The target was an HPt domain-containing protein from Desulfosporosinus.

Target sequence: MNFTCRYDLKGFSNELGLPLKDMADLFSELIKEIKGELLEARNVLETRNLESLKQINHNIKGISANYRILDLYEQSCQISNALKISCDNQTLQSLFDNLFLTFESAVQEIIAFFAHEGIDISQ

Starting antibody Fv, numbered sequentially along each chain: VH: EVQLVQSGAEVKKPGESLKISCKGSGYNFTFYLIGWVRQMPGKGLEWMGIIIPYLGVSRYSPSFQGQVTISADKSITTAYLQWSSLKASDTAMYYCARQNSFLPSRGFDLWGQGTLVTVSS VL: DIVMTQTPLSSPVTLGQPASISCRSSQSVSVFPPYYFLSWLQQRPGQPPRLLIYEASNRASGVPDRFSGSGAGTDFTLKISRVEAEDVGVYYCMQNMPLTSTFGGGTKVEIK

In silico complex, binder last:
């Protein structure tokens, strides 16, 4: 059976010249970083610190772009647009909830890809 | 203070070995890649290679593959550039610089002061 | 390897006048526009390089706003709106995709 993943992690590994095992360790650290940013966004939404939300989203958007996590990048772009128009807190909460769900789905895909390659990725 | 501090100038003879260092301080060393750059006298910048310090994994420009070794010791936040046998053509200024490993698109935002290596008979 | 081609090689400029430096990459340096792995560095005489511009158009911390970067695809430009004496030096473009980097040949900016 052919395994499929939404992210071309094998192709990216070849472009970087980085063995899949070493790339798995890199992605484990990226997952921790993004998770930390998303948890911080929850706190910042409660206090309505919009400048911090912009910085958090900017970081997630940048990481997603740099490491080709397209759906996370696209949702980060939607949040950027929402922040430009000063949308209400309930709309921002919904957008960040969707970002978190997309992140969790991406993590499962990445873990499954590495497991298929015989690599256990730690969280 | 956030800085990269390189080891001092070196005067060597052809065939000798050399290891120069680049110590990072004031930031989380393992969040950054460390690259090495050569600048020959009167010439431009040449990228030599880079290390991922938390993995201990190095990658080299094709021109420098097999010519040097890049390594790191994350316990003392230091990267190294090493020659097993210097040539006169290795006479140059050598810089280290850091790149955020999560956000490489932000470039090499901090540079060491340089280490002048002179190789002459 | 991605080849970075800079023009001009030398840019003599009268104080207070603008300077413009071009950089062309042999292939795309972007994964998701507008994210470009394209940087501009300044090297003053006798000093290490300094980051001026990252992601093609973002000024690094402490860089005066007379420096601006622009471009897309494979063609990029660094502009200095009003050259000052302290701007003398060599300017490099650099592609900085993960784990691989290459420099342009450099452009010397000098006061005439």
């Amino acid at each position: 059976m052919n395994f499929t993943c939404r992210y071309d992690l094998k192709g990216f590994s070849n472009e970087l010249g980085l063995p899949l095992k070493d790339m798995a360790d890199l992605f484990s650290e990226l997952i921790k970083e993004i998770k930390g940013e998303l948890l911080e966004a929850r706190n910042v939404l409660e206090t309505r610190n919009l400048e911090s939300l912009k910085q958090i989203n900017h970081n997630i958007k940048g990481i997603s772009a740099n490491y080709r996590i397209l759906d996370l990048y696209e949702q980060s772009c939607q949040i950027s647009n929402a922040l430009k128009i000063s949308c209400d807190n309930q709309t921002l909460q919904s957008l960040f909830d969707n970002l978190f769900l997309t992140f969790e789905s991406a993590v499962q895909e990445i873990i499954a890809f590495f497991a298929h390659e015989g690599i256990d990725i730690s969280q | 203070e956030v800085q990269l501090v390189q080891s001092g100038a070196e005067v060597k003879k052809p065939g000798e070995s050399l290891k120069i260092s680049c110590k990072g301080s004031g930031y989380n060393f393992t969040f950054y890649l460390i690259g090495w750059v050569r600048q020959m006298p009167g010439k431009g910048l040449e990228w030599m290679g880079i290390i991922i310090p938390y993995l201990g994994v190095s990658r080299y420009s094709p021109s420098f593959q097999g010519q040097v070794t890049i390594s790191a010791d994350k316990s003392i936040t230091t990267a190294y550039l090493q020659w097993s046998s210097l040539k006169a053509s290795d006479t140059a200024m050598y810089y280290c610089a850091r790149q955020n490993s999560f956000l490489p698109s932000r470039g090499f935002d901090l540079w060491g002061q340089g280490t002048l290596v002179t190789v002459s008979s | 390897d991605i080849v970075m081609t800079q023009t001009p090689l030398s840019s003599p400029v009268t104080l207070g006048q603008p300077a413009s430096i071009s950089c062309r990459s042999s292939q795309s340096v972007s994964v998701f526009p507008p994210y470009y792995f394209l940087s501009w560095l300044q090297q003053r005489p006798g000093q290490p390089p300094r980051l001026l511009i990252y992601e093609a158009s973002n000024r690094a911390s402490g860089v005066p706003d007379r420096f601006s970067g622009s471009g897309a695809g494979t063609d990029f430009t660094l502009k200095i709106s009003r050259v000052e004496a302290e701007d003398v030096g060599v300017y490099y473009c650099m592609q900085n995709m993960p784990l691989t980097s290459t420099f342009g040949g450099g452009t010397k900016v000098e006061i005439k």

All structures and binding changes described here were predicted by computer, and none was measured in the laboratory.

With VH Arg106Lys engineered into the starting template, the antibody was predicted to be an essentially unchanged partner for the target. In CDR-H3, arginine had hydrogen-bonded to target His58 and Asn59, whereas lysine reached only His58. Another long, basic hydrogen-bond donor apparently sufficed, but it offered no advantage, and the template kept arginine.

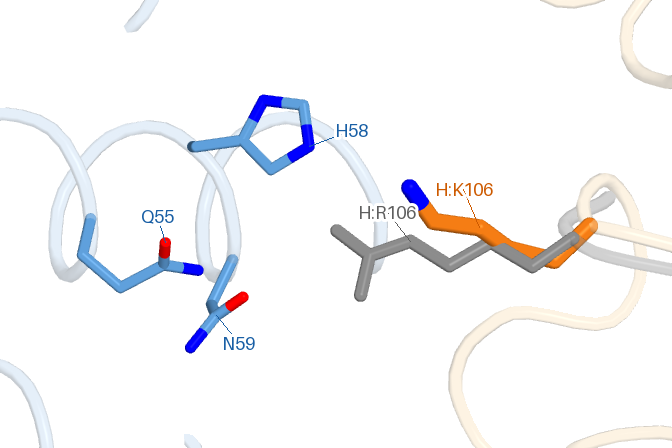
VH Arg106Lys, with the old side chain in gray, the new one in orange, and target Gln55, His58 and Asn59 in blue. Here and below, any dashes link polar atoms that lie close in one sampled model; the discussion ignores those that don't recur across predictions.

The modelled interaction of the VH Arg59Tyr mutant lost strength against the template. This CDR-H2 arginine had lain along target loop residues Gly17 and Leu18, hydrogen-bonding to the Gly17 backbone. Tyrosine still touched Leu18 and bonded to target Asp22, but that seemed a poor exchange for the hold on the backbone. Arginine stayed.

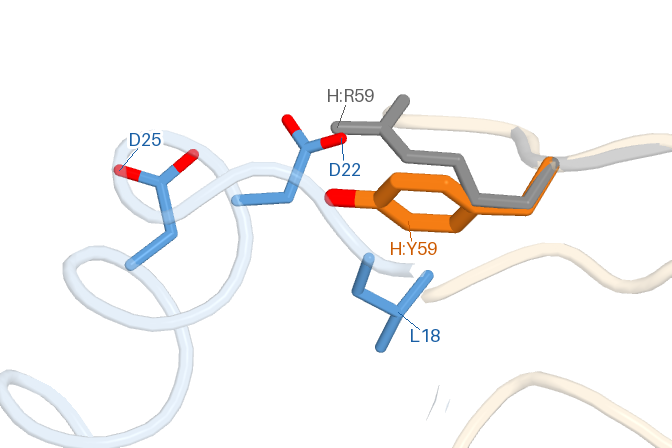
VH Arg59Tyr near target Leu18, Asp22 and Asp25, with the old binder superimposed on the new pose.

Predicted engagement of the target by the VL Phe37Leu mutant waned sharply. The CDR-L1 phenylalanine had rested against target Asn66. The mutant could not be placed reliably on the target, leaving no new contacts to inspect. A flat ring may support the asparagine amide better than a branched aliphatic group does, and phenylalanine was retained.

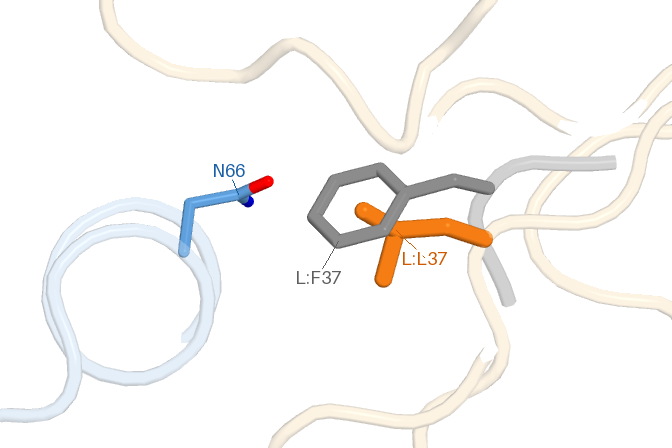
VL Phe37Leu beside target Asn66.

The binder was next changed by VH Ser105Tyr, and a large impairment of computed binding followed. This CDR-H3 serine had hydrogen-bonded to target Asn66 through both its backbone and its side chain. No dependable complex emerged with tyrosine, plausibly because its bulk could not fit where a small hydroxyl group had approached so closely. The mutation was dropped.

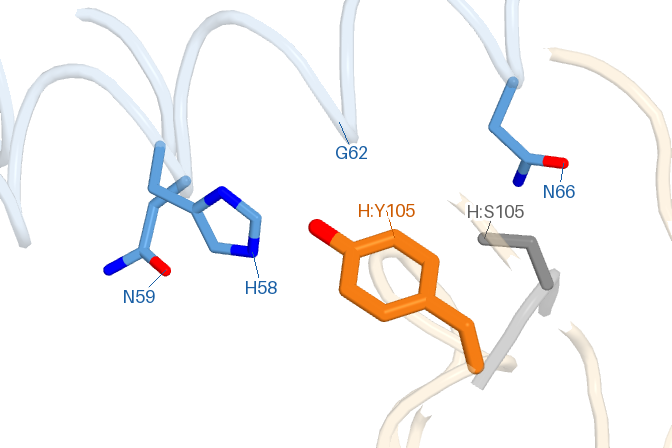
VH Ser105Tyr with target His58, Asn59, Gly62 and Asn66.

In the mutant combining VH Pro104Ala and VL Phe32Tyr, predicted binding was diminished. Alanine in CDR-H3 traded proline's packing against target Asn66 and Tyr67 for a backbone hydrogen bond to Asn66, while VH Phe102 picked up contact with Tyr67. In CDR-L1, tyrosine kept the old ring's contacts with target Ala65, Arg68, Leu70 and Tyr73 but lost Ser64. Either loss of packing could have mattered, and neither mutation was kept.

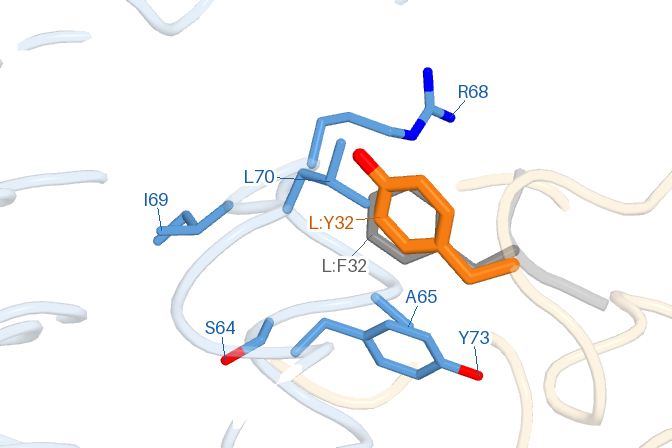
VL Phe32Tyr among target Ser64, Ala65, Arg68, Ile69, Leu70 and Tyr73.

With VH Pro104Tyr and VL Tyr35Ser built in, the antibody was expected to be a looser partner. The new CDR-H3 tyrosine touched target Asn66 but not Tyr67. In CDR-L1, a ring that had covered target Gly62, Ala65 and Tyr73 gave way to a serine that only hydrogen-bonded to Tyr73. Glycine and alanine leave a shallow patch on a helix, which serine was probably too small to cover, although the two mutations could not be judged separately. Added packing by VH Phe102 and Arg106 did not compensate, and the template stood.

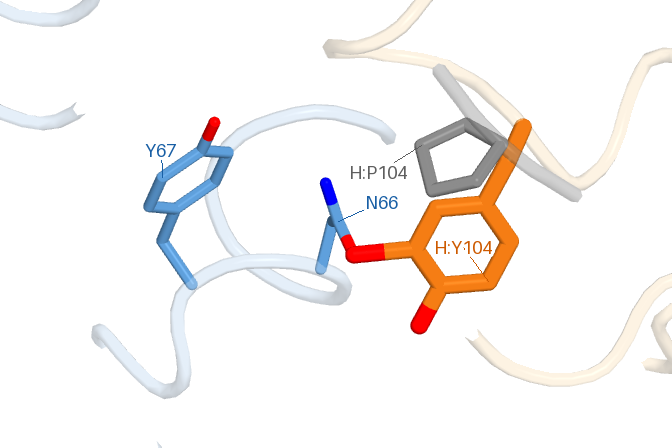
VH Pro104Tyr next to target Asn66 and Tyr67.

Computed engagement by the mutant carrying VH Phe102Val and VL Phe32Leu fell steeply. In CDR-H3, VH Phe102 had nestled against target helix residues Glu29, Leu30, Glu33 and Ile63, while VL Phe32 had covered the patch around target Ala65 and Tyr73. The mutant had no trustworthy bound arrangement. Shrinking both side chains may have removed too much nonpolar surface, and the pair was discarded.

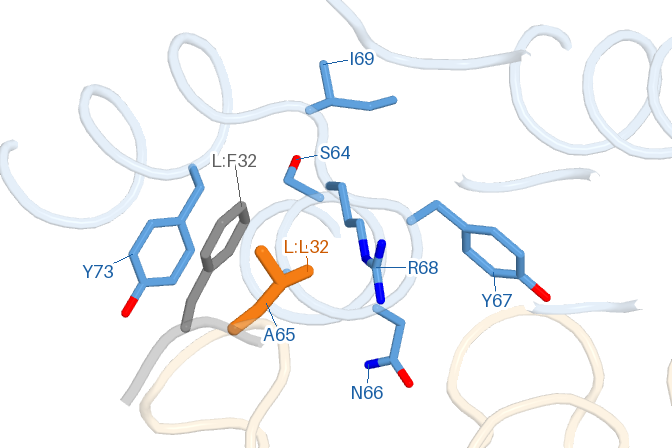
VL Phe32Leu superimposed on the earlier design's pose, near target Ser64 through Ile69 and Tyr73.

Changing the binder by VL Phe32Gln alone had no net effect on predicted binding. Glutamine touched only target Tyr73, giving up Ser64, Ala65, Arg68 and Leu70. A residue with broad contacts was therefore not necessarily an essential one. This hinted that the VH mutations had contributed to the earlier losses involving VL position 32, though tyrosine and leucine need not behave like glutamine. The template kept phenylalanine.

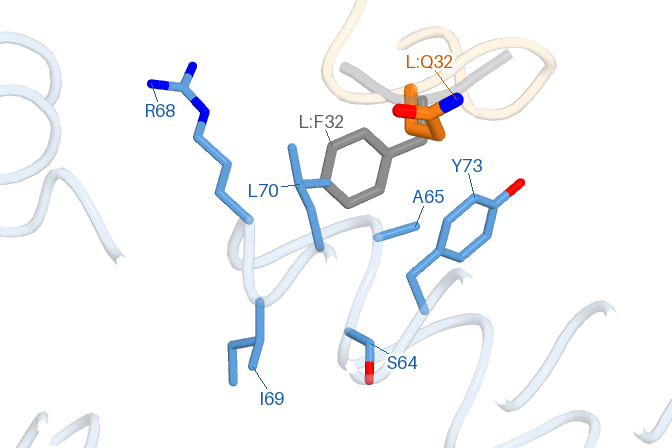
VL Phe32Gln with target Ser64, Ala65, Arg68, Ile69, Leu70 and Tyr73.

For mutant VL Met97Tyr, modelled target binding was enhanced. The CDR-L3 methionine had only grazed target Arg68. Tyrosine hydrogen-bonded to target Glu15 and Arg68 and leaned against Leu16, while VL Phe32 lost its contact with Arg68. A rigid ring with a polar tip seemed to suit this mixture of charged and nonpolar neighbors. The mutant became the template.

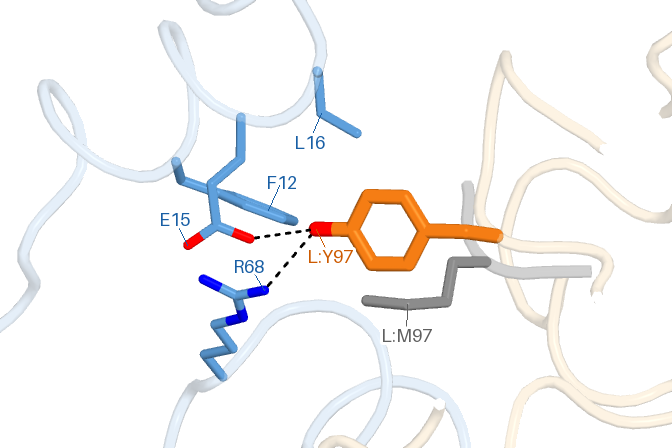
VL Met97Tyr near target Phe12, Glu15, Leu16 and Arg68.

The predicted interaction of the VH Tyr54Arg mutant gained strength over that template. The CDR-H2 tyrosine had packed against target Glu29 and hydrogen-bonded to it. Arginine preserved the packing and formed a salt bridge, suggesting that positive charge complemented this acidic helix face. VH Leu55 also gained contact with target Asp22 and Leu26, and VL Phe32 returned to target Arg68. The mutation was carried forward alongside VL Met97Tyr.

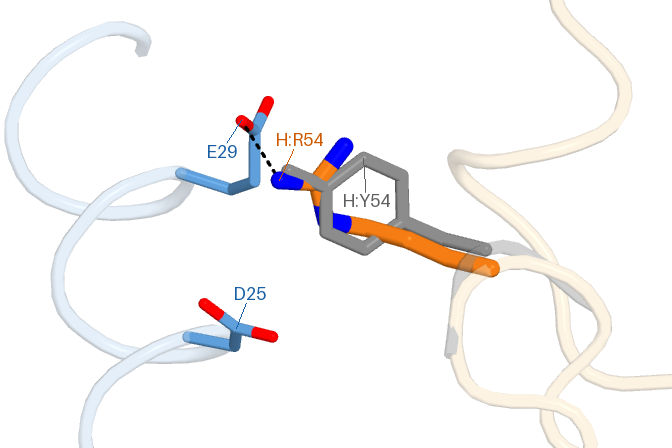
VH Tyr54Arg beside target Asp25 and Glu29.

Engagement by the VL Pro34Tyr mutant was predicted to weaken. Both residues merely brushed target Tyr73 from CDR-L1, so local contacts did not explain the result. Farther away, VH Phe102 lost target Leu30, Glu33 and Ile63, although new contacts appeared with target Leu18, His58 and Ile69. Proline may have held the loop in a shape that seated the rest of the antibody, and it was retained.

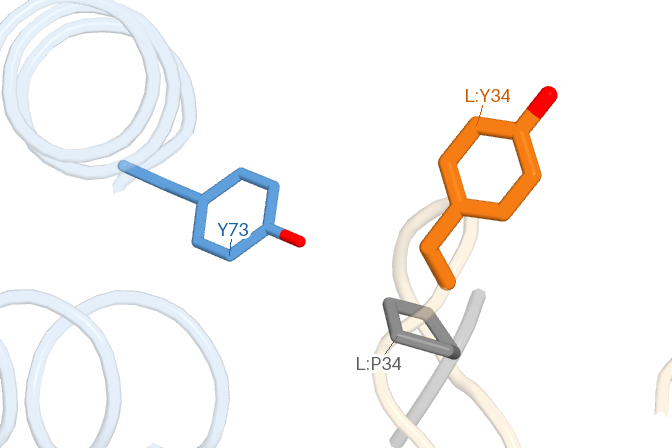
VL Pro34Tyr near target Tyr73.

The binder was then changed by VH Phe102Leu and VH Pro104Gly, and predicted binding was severely impaired. Leucine touched target Tyr67 instead of Glu29, Leu30, Glu33 and Ile63, and glycine made no lasting contact where proline had met Asn66. VH Ser101 lost its backbone bond to target Tyr67, and VH Leu103 moved from target Gly62 and Ile63 to Tyr67. CDR-H3 appeared to have rearranged, perhaps through glycine's flexibility. The template was unchanged.

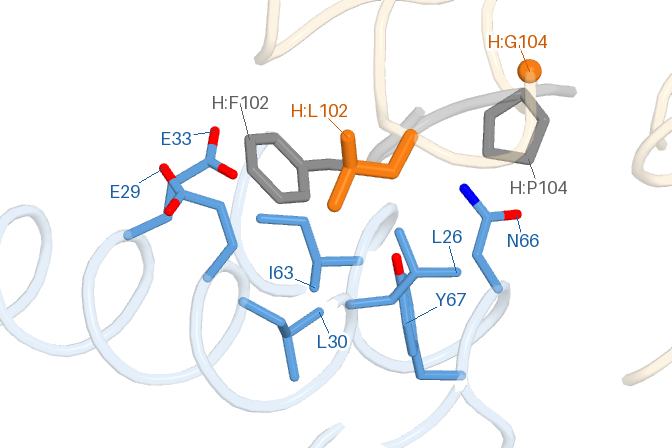
VH Phe102Leu and Pro104Gly with target Leu26, Glu29, Leu30, Glu33, Ile63, Asn66 and Tyr67.

With VH Phe102Leu and VL Tyr35Phe engineered in, the antibody was predicted to be a far tighter partner. This time, with VH Pro104 present, leucine held target Glu29, Leu30 and Glu33 and exchanged Ile63 for Tyr67. VL Phe35 covered target Gly62, Ala65 and Tyr73 as tyrosine had, possibly avoiding the cost of burying a hydroxyl group.

Elsewhere, framework residue VL Tyr54 gained a hydrogen bond to target His58, VL Leu99 replaced VL Tyr97 against target Leu16, and VH Arg54 lost its salt bridge to target Glu29. Neither mutation could be credited alone, but leucine's fit here pointed to glycine as the likelier problem in the preceding mutant. Both mutations entered the template.

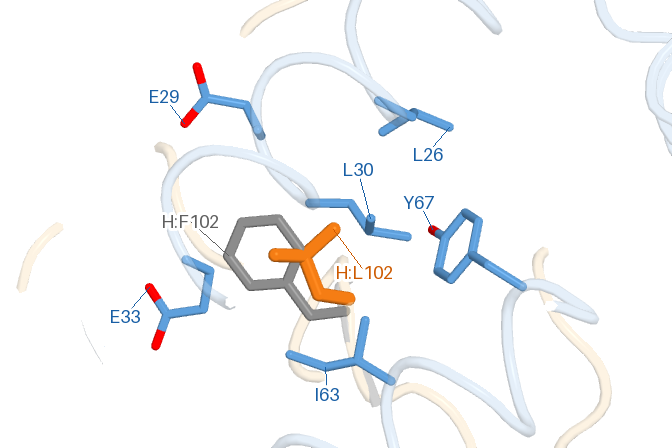
VH Phe102Leu among target Leu26, Glu29, Leu30, Glu33, Ile63 and Tyr67.

In the mutant pairing VH Leu55Asn with VL Phe37His, computed binding was preserved. Asparagine in CDR-H2 replaced packing against target Asp22 and Asp25 with a hydrogen bond to Asp25. Histidine still lay against target Asn66 and also hydrogen-bonded to it, consistent with a preference for a flat ring where leucine had fared badly. Hydrogen bonds to target His58 were lost elsewhere, perhaps offsetting any gains. Neither mutation was adopted.

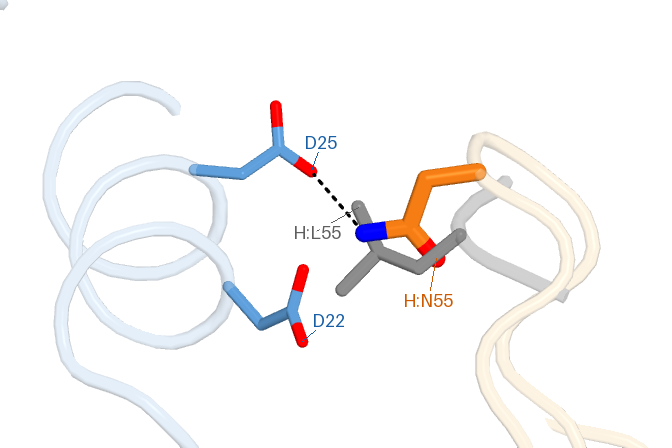
VH Leu55Asn beside target Asp22 and Asp25.

The modelled interaction of the VL Tyr97Phe mutant kept the strength of the template. By this stage the tyrosine only skimmed target Arg68, and phenylalanine did the same. The hydroxyl group thus seemed dispensable in this background, despite the hydrogen bonds seen when tyrosine first arrived. Tyrosine remained.

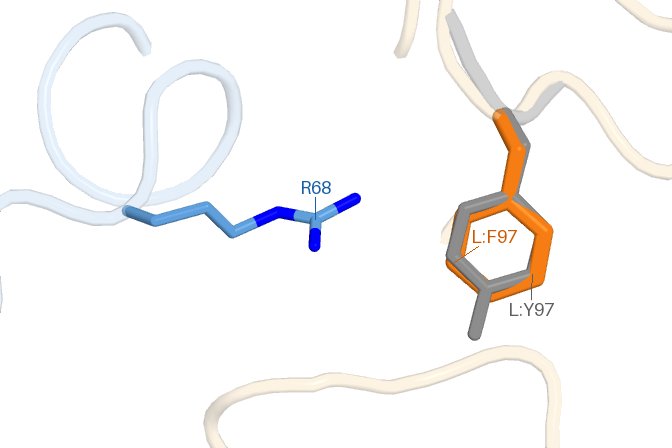
VL Tyr97Phe near target Arg68.

The best design overall carried VH Tyr54Arg, VH Phe102Leu, VL Tyr35Phe and VL Met97Tyr. It was predicted to bind far better than the starting antibody, with a confidently modelled interface.

Final sequence: VH: EVQLVQSGAEVKKPGESLKISCKGSGYNFTFYLIGWVRQMPGKGLEWMGIIIPRLGVSRYSPSFQGQVTISADKSITTAYLQWSSLKASDTAMYYCARQNSLLPSRGFDLWGQGTLVTVSS VL: DIVMTQTPLSSPVTLGQPASISCRSSQSVSVFPPFYFLSWLQQRPGQPPRLLIYEASNRASGVPDRFSGSGAGTDFTLKISRVEAEDVGVYYCMQNYPLTSTFGGGTKVEIK

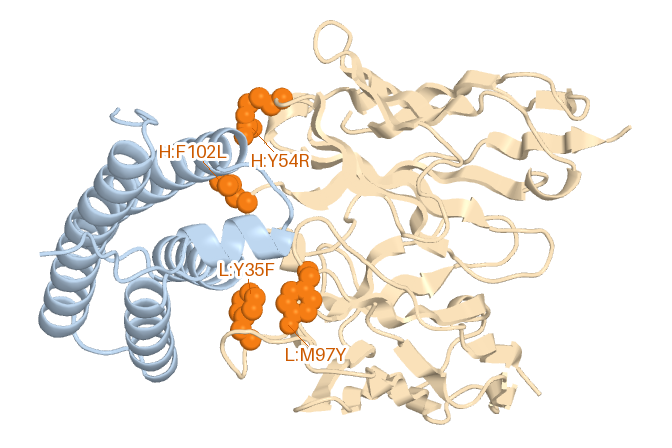
The final complex, with the target in pale blue, the binder in pale orange and side chains that differ from the start as orange spheres.

Taken together, the predictions favored an interface centered on CDR-H3, with VH Leu102 and Leu103 supplying nonpolar packing against the target's helices and the VH Ser101 backbone bonding to target Tyr67. Target Asn66 appeared best served by a small hydrogen-bonding serine at VH 105, a flat ring at VL 37 and probably a rigid proline at VH 104, although that proline was never replaced alone. Leucine at VH 102 was favored together with phenylalanine at VL 35, which covered target Gly62, Ala65 and Tyr73.

Around this center, the predictions favored arginine at VH 54, which ended in a salt bridge with target Asp25 while resting against Glu29, and arginine at VH 59 for the target Gly17 backbone. An aromatic residue suited VL 97, either arginine or lysine served at VH 106, and VL 32 tolerated glutamine. They argued against tyrosine at VH 59 or VH 105, leucine at VL 37, tyrosine in place of VL Pro34, and the tested pairs that removed VH Pro104 or shrank VH 102 and VL 32 together.